The problem at this site on the Gag P30 domain-containing core shell protein of Chiloscyllium punctatum was how to cover a largely hydrophobic helical surface while accommodating the polar side chains and loops around it. The binder was a nanobody, numbered here sequentially rather than by an antibody scheme. None of these binders was made or assayed, so all structures and binding effects are predictions.

Target sequence: MVILGIKEAAPRSQNFVKSFEVRQEKDETPSAFLKRLKEATRKYSGMDPDNPLAEGLLKVQFVTKSWPDIQKKLQKLDGWSERQMEELLREAQKVYVKRED

Starting nanobody: EVQLVESGGGLVRAGGSLRLSCAASLRSPSLRIILMGWFRQDPGKEREFVAAILWSNGSTSYPDSVKGRFTISKDNARNAVYLQMNNLKPEDTAVYYCAVLVLNVRRIEDKLYWGQGTQVTVSS

Predicted complex (target, then binder):
Amino acid sequence: MVILGIKEAAPRSQNFVKSFEVRQEKDETPSAFLKRLKEATRKYSGMDPDNPLAEGLLKVQFVTKSWPDIQKKLQKLDGWSERQMEELLREAQKVYVKRED
Amino acid sequence: EVQLVESGGGLVRAGGSLRLSCAASLRSPSLRIILMGWFRQDPGKEREFVAAILWSNGSTSYPDSVKGRFTISKDNARNAVYLQMNNLKPEDTAVYYCAVLVLNVRRIEDKLYWGQGTQVTVSS
């Protein structure tokens, strides 16, 4: 049996740059935004989003690509790059739910 | 401002080895390297991911096509990465590009920078 995927070991890697184009939409929840970032990483890089390299990249993108109000909050957290993603998500959600309309 | 300088390409017979080098010059104290890596491109095709290394903890990633044959490593002091390419095959022939993802910690922006590329040719 020929394994048909051998020639396609990295079929999506040429799209890696597209994962850096994902930005939070204004009315998108932080949780939905993070999910889209993970999906883009898997789709465009072929990396497992749970890989330590992917996790580090996702944290940076979550902060840098969030809507401006959320980004401002997250960048003020001391040592945000060393914090767990779950904490960053919680802080982002606090900003999101406090928006009026 | 970021500049990348690549070296190490060339012509090698199948089964041979090459080592690529790339150094990043960061022109501002607000810039931080997030990751560095290598991509390659055949004429008329999109760039293909080859290897990356995360600056903070040294985690690496490779597509299946090069896993076990290529190894990326870094030198923090020189802001440099190296790609050791072993057991090269004709299908590894391509222009290899160094890339660096840089965070500007004052503006909270990330940007991907590319080198000029270096040719790797693997002959039968």

The starting design laid framework residues against the target's Phe16 and Val17, CDR2 around its Leu53, CDR1 on its Leu57 and Val60, and CDR3 from its Phe20 across to Trp80. Each mutant was compared with the parent, meaning the best design up to that point. All changes were in the nanobody.

The first mutant combined isoleucine 34 to valine in CDR1 with leucine 101 to phenylalanine in CDR3. Ile34 had rested on the target's Val60, and Leu101 on its Phe20. Predicted binding was essentially unchanged, and the parent stayed. Val34 kept the Val60 contact, while Phe101 reached beyond Phe20 to the target's Leu57, Val60 and Gln61. Broader contact was therefore not enough in this pairing.

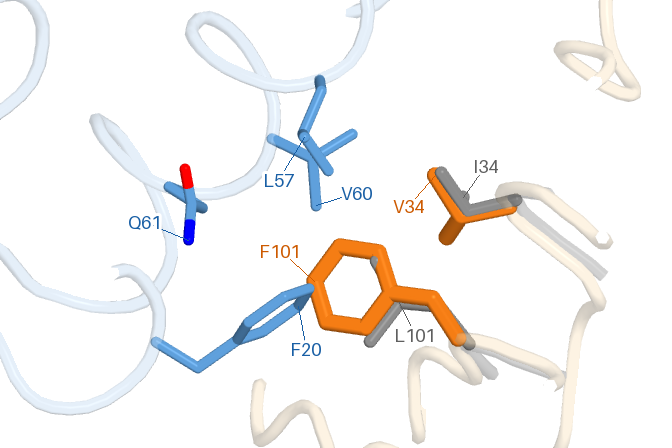
Isoleucine 34 to valine and leucine 101 to phenylalanine, with old side chains in gray, new ones in orange, and the target's Phe20, Leu57, Val60 and Gln61 in blue. Each close-up shows one of several predicted models, with close polar atoms joined by dashes; the discussion ignores those that don't recur across predictions.

Leucine 101 to phenylalanine was next paired with aspartate 110 to serine, also in CDR3. Leu101 had touched the target's Phe20, while Asp110 had hydrogen-bonded to its Thr64 and formed a salt bridge with its Lys65. Predicted affinity increased, and this mutant became the parent. Phe101 again spread across the hydrophobic patch. Ser110 kept the hydrogen bond but gave up the salt bridge, and the binder's Glu46 lost contact with the target's Gln14. A neutral hydroxyl may have satisfied Thr64 at a lower desolvation cost than a carboxylate, but neither change was tested alone, so the gain belonged to the pair.

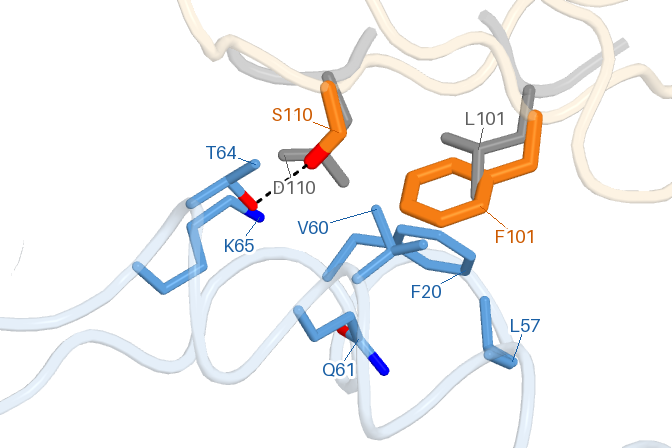
Aspartate 110 to serine and leucine 101 to phenylalanine, with the target's Phe20, Leu57, Val60, Gln61, Thr64 and Lys65.

Serine 61 to methionine in CDR2 came together with leucine 103 to tryptophan in CDR3. In the parent, Ser61 lay against the target's Leu53, and Leu103 against its Val60 and Trp80. The calculation disfavored this mutant, and it was dropped. Met61 touched the target's Met47 and Trp103 kept the old partners, but the binding pose moved and the binder's Leu35 came off Leu53. The indole may have been too bulky for its place, although the methionine could also have been responsible.

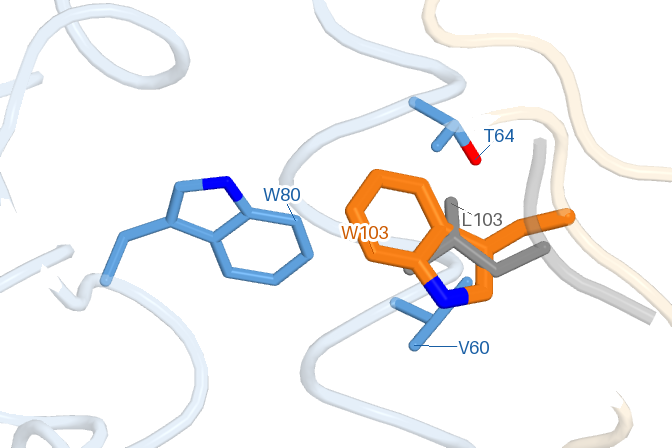
Leucine 103 to tryptophan, with the target's Val60, Thr64 and Trp80.

Asparagine 104 to aspartate altered a CDR3 residue with no steady target contact. Predicted affinity held level, so the parent was retained. Asp104 found no partner either, which probably left its charge facing solvent.

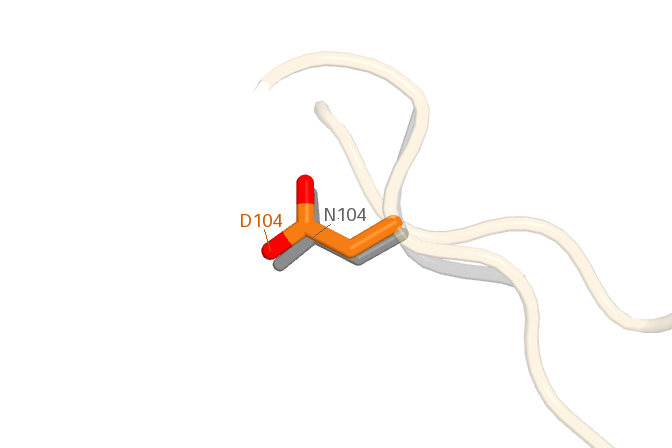
Asparagine 104 to aspartate, with no target residue near enough to show.

Serine 61 to tryptophan replaced the small CDR2 side chain beside the target's Leu53. This change was predicted to stabilize the complex and was carried forward. Trp61 lay on the target's Gly46 and Met47, and the binder's Phe49 traded Met47 for the target's Phe16. Glycine leaves the backbone accessible and methionine offers a pliable nonpolar surface, so this loop plausibly suited a broad, flat ring.

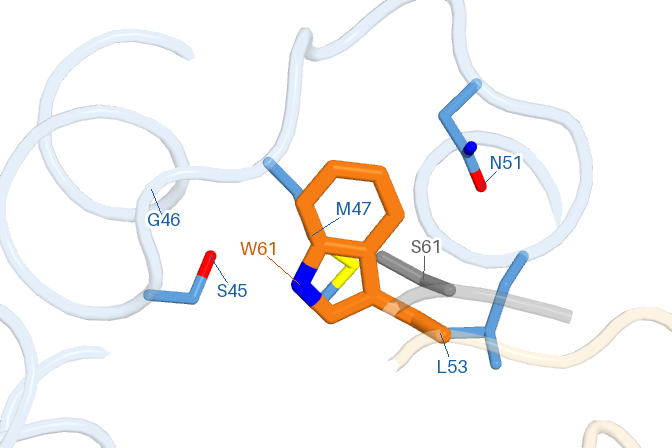
Serine 61 to tryptophan, with the target's Ser45, Gly46, Met47, Asn51 and Leu53.

Another CDR2 mutant joined serine 59 to alanine with threonine 60 to methionine. Ser59 had sat against the target's Pro52 and Leu53, whereas Thr60 only grazed Leu53. The calculation showed no clear preference, and neither change was kept. Both new residues reproduced the old contacts, while the binder's Leu35 moved from the target's Leu53 to Leu57. The serine hydroxyl was apparently dispensable, and the longer methionine found nothing more to cover.

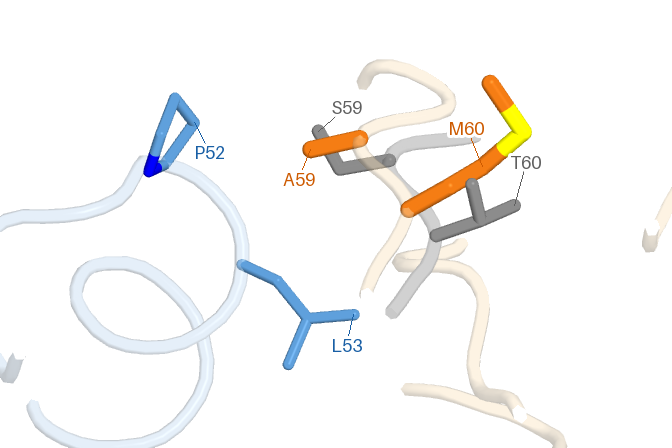
Serine 59 to alanine and threonine 60 to methionine, with the target's Pro52 and Leu53.

Isoleucine 108 to leucine moved the branch point of a CDR3 side chain that touched the target's Thr64, Gln71 and Gln75. Predicted binding was about the same, and Ile108 stayed. Leu108 added the target's Val63 and Trp80 to those partners and made a backbone hydrogen bond to Gln71. The contacts did not explain why this brought no gain.

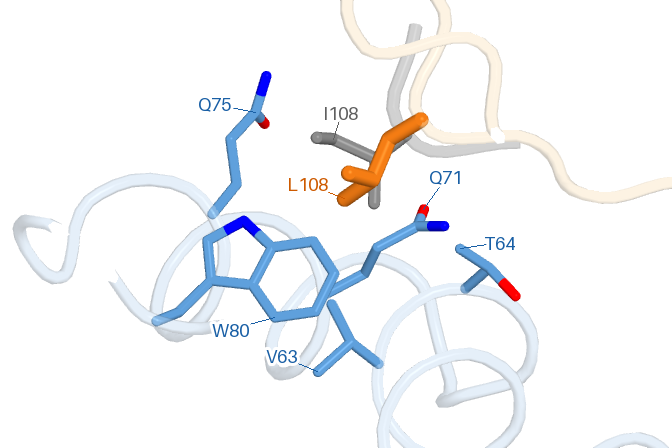
Isoleucine 108 to leucine, with the target's Val63, Thr64, Gln71, Gln75 and Trp80.

In CDR1, arginine 32 to lysine accompanied leucine 35 to alanine. Arg32 had no lasting contact with the target, and Leu35 had leaned on its Leu53. Predicted binding was improved, making this the new parent. Lys32 remained unengaged and Ala35 only brushed the target's Leu57, but the binder's Ala52 now met Leu53. Trimming the leucine may have let CDR2 settle closer, though a contribution from the lysine could not be excluded.

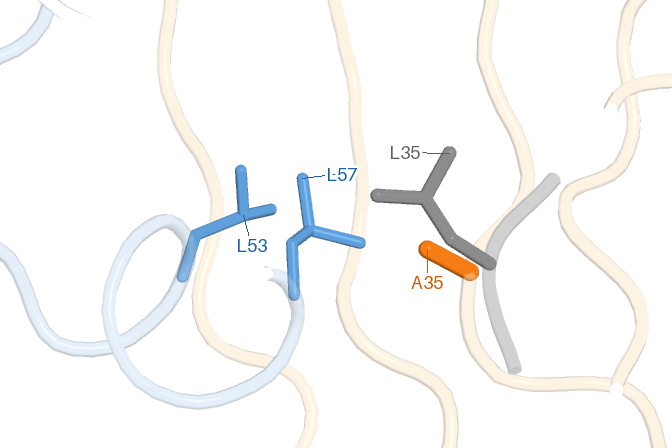
Leucine 35 to alanine, with the target's Leu53 and Leu57.

Isoleucine 34 to valine was then tried alone, shortening the side chain on the target's Val60. Predicted affinity neither rose nor fell appreciably, and the parent stood. Val34 still reached Val60, suggesting that the extra carbon of isoleucine contributed little.

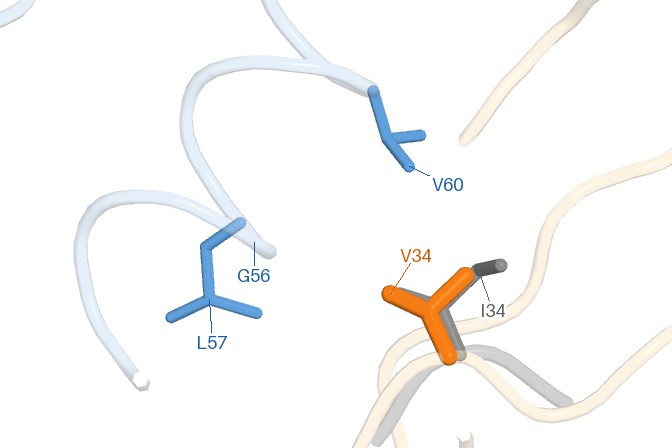
Isoleucine 34 to valine, with the target's Gly56, Leu57 and Val60.

Leucine 54 to glycine in CDR2 was combined with leucine 103 to isoleucine. Leu54 had covered the target's Leu53 and Gly56, and Leu103 its Val60 and Trp80. Predicted affinity decreased, and the mutant was discarded. Gly54 scarcely touched Leu53, and the binder's Ala52 lost that contact. New interactions did not compensate: Ile103 added the target's Thr64, the binder's Ser59 hydrogen-bonded to the Leu53 backbone, and Trp61 reached the target's Asn51. Lost hydrophobic cover and a looser CDR2 were plausible causes, but the isoleucine's effect was not separated out.

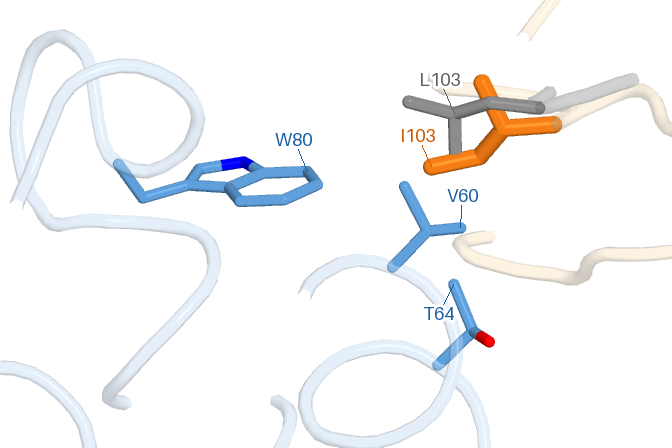
Leucine 103 to isoleucine, with the target's Val60, Thr64 and Trp80.

The next mutant carried serine 30 to phenylalanine in CDR1 and glutamate 109 to threonine in CDR3. Ser30 had no steady partner, and Glu109 only skimmed the target's Thr64. The calculation was indifferent, so the parent remained. Neither new side chain engaged any further. Elsewhere, the binder's Arg47 and Trp114 picked up the target's Phe16, Phe49 moved from there to the target's Ser45, and the target's Val17 and Pro52 lost Trp114 and Ser59, respectively. These exchanges may have roughly canceled.

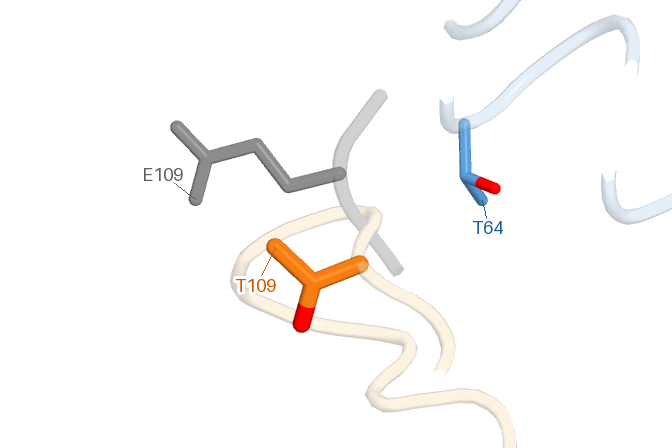
Glutamate 109 to threonine, with the target's Thr64.

Tryptophan 61 to leucine put an aliphatic group where the ring had covered the target's Gly46 and Met47. Predicted binding was reduced, and Trp61 was kept. Leu61 held only Met47, and the binder's Ser59 slipped off the target's Pro52. Hydrophobicity alone seemed insufficient without the breadth to reach Gly46.

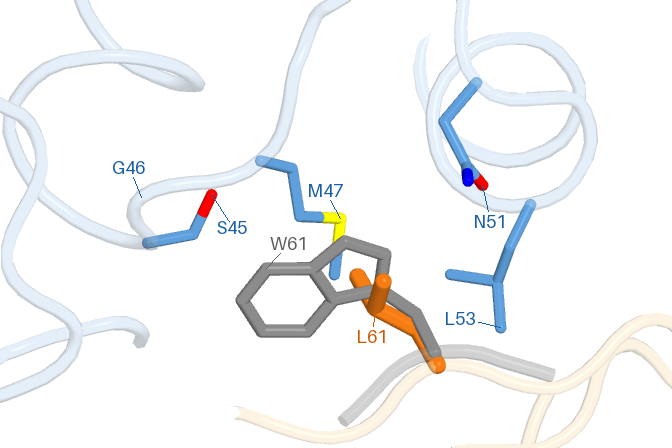
Tryptophan 61 to leucine, with the target's Ser45, Gly46, Met47, Asn51 and Leu53.

Asparagine 57 to aspartate in CDR2 was tested with glutamate 109 to threonine. Asn57 had made no steady contact, and Glu109 a marginal one with the target's Thr64. Predicted binding was unchanged, and so was the parent. Asp57 just brushed the target's Pro52, as Thr109 did Thr64, so both were probably too peripheral for their charge to matter much.

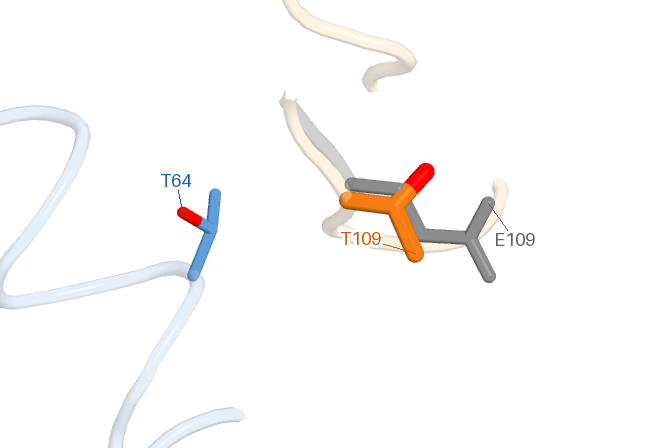
Glutamate 109 to threonine, with the target's Thr64.

Asparagine 104 to aspartate was repeated on the current parent, where Asn104 still lacked a target partner. It was neither favored nor disfavored by the calculation and was left out. Asp104 again made no steady contact, consistent with a position outside the interface.

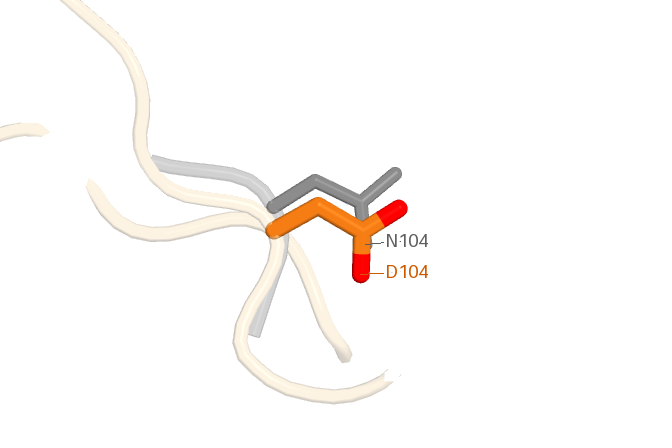
Asparagine 104 to aspartate, with no target residue within drawing range.

Isoleucine 34 to valine was also paired with glutamate 109 to threonine, at residues resting on the target's Val60 and grazing its Thr64, respectively. Predicted affinity stayed about where it was, and neither was adopted. The contacts were preserved, in keeping with the tolerance both positions had already shown.

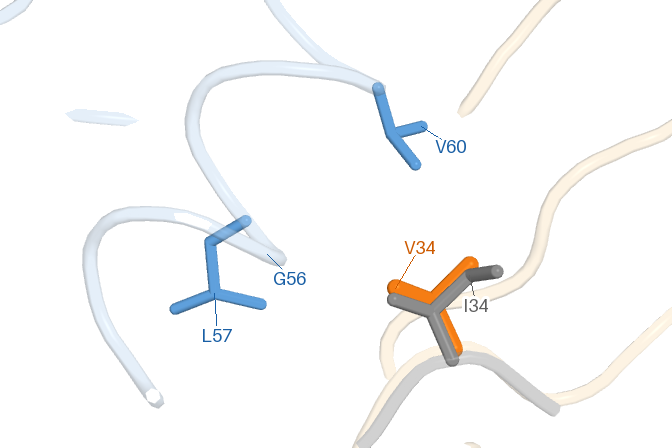
Isoleucine 34 to valine, with the target's Gly56, Leu57 and Val60.

Tryptophan 61 to serine restored the starting residue in place of the ring on the target's Gly46 and Met47. The reversal was predicted to destabilize the complex and was rejected. Ser61 made only glancing contact with the target's Met47 and Leu53, supporting the inference that this loop needed broad coverage.

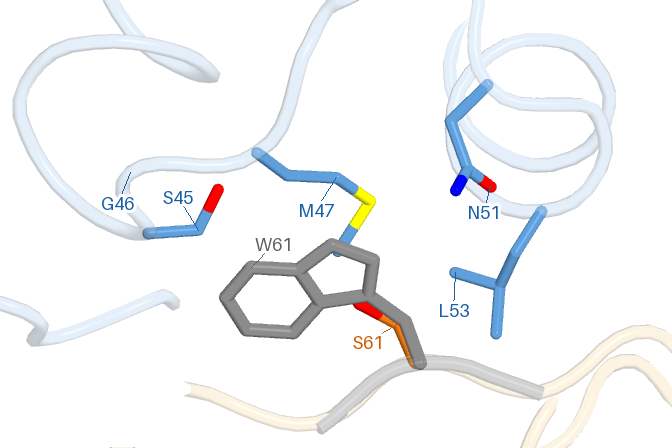
Tryptophan 61 to serine, with the target's Ser45, Gly46, Met47, Asn51 and Leu53.

The best design overall carried arginine 32 to lysine, leucine 35 to alanine, serine 61 to tryptophan, leucine 101 to phenylalanine and aspartate 110 to serine. Its predicted binding was far better than that of the starting nanobody, and its interface was modeled with confidence.

Final nanobody: EVQLVESGGGLVRAGGSLRLSCAASLRSPSLKIIAMGWFRQDPGKEREFVAAILWSNGSTWYPDSVKGRFTISKDNARNAVYLQMNNLKPEDTAVYYCAVFVLNVRRIESKLYWGQGTQVTVSS

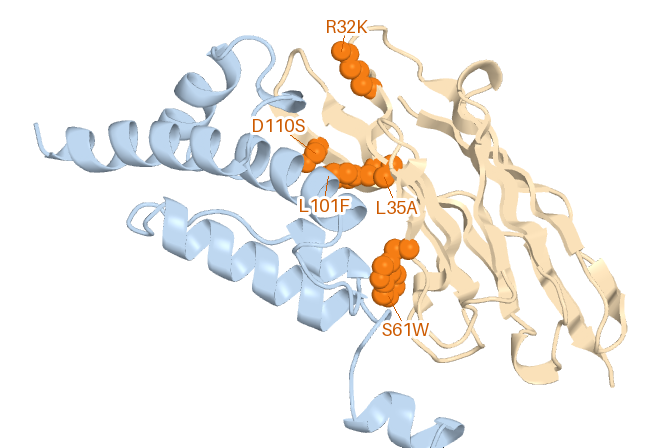
The final complex, with the target in pale blue, the binder in pale orange and the side chains that differ from the start as orange spheres.

For this target, the predictions favored a broad aromatic at binder position 61, where tryptophan covered the target's Gly46 and Met47. They favored two further changes as pairs: Phe101 on the target's Phe20, Leu57 and Val60 together with Ser110 hydrogen-bonded to its Thr64, and a small Ala35 together with Lys32. The salt bridge to the target's Lys65 was not required.

The rest of the modeled interface rested on mid-sized aliphatic side chains: Leu54 on the target's Leu53, isoleucine or valine at 34 on its Val60, Leu103 beside its Trp80, and isoleucine or leucine at 108 by its Gln71. The binder's Phe39, Phe49, Leu112 and Trp114 covered the target's Phe16, Val17 and Phe20, but were never varied. The calculations argued against leucine or serine in place of Trp61, and against pairing Met61 with Trp103 or Gly54 with Ile103. Changes at the peripheral positions 30, 57, 60, 104 and 109 offered no predicted benefit.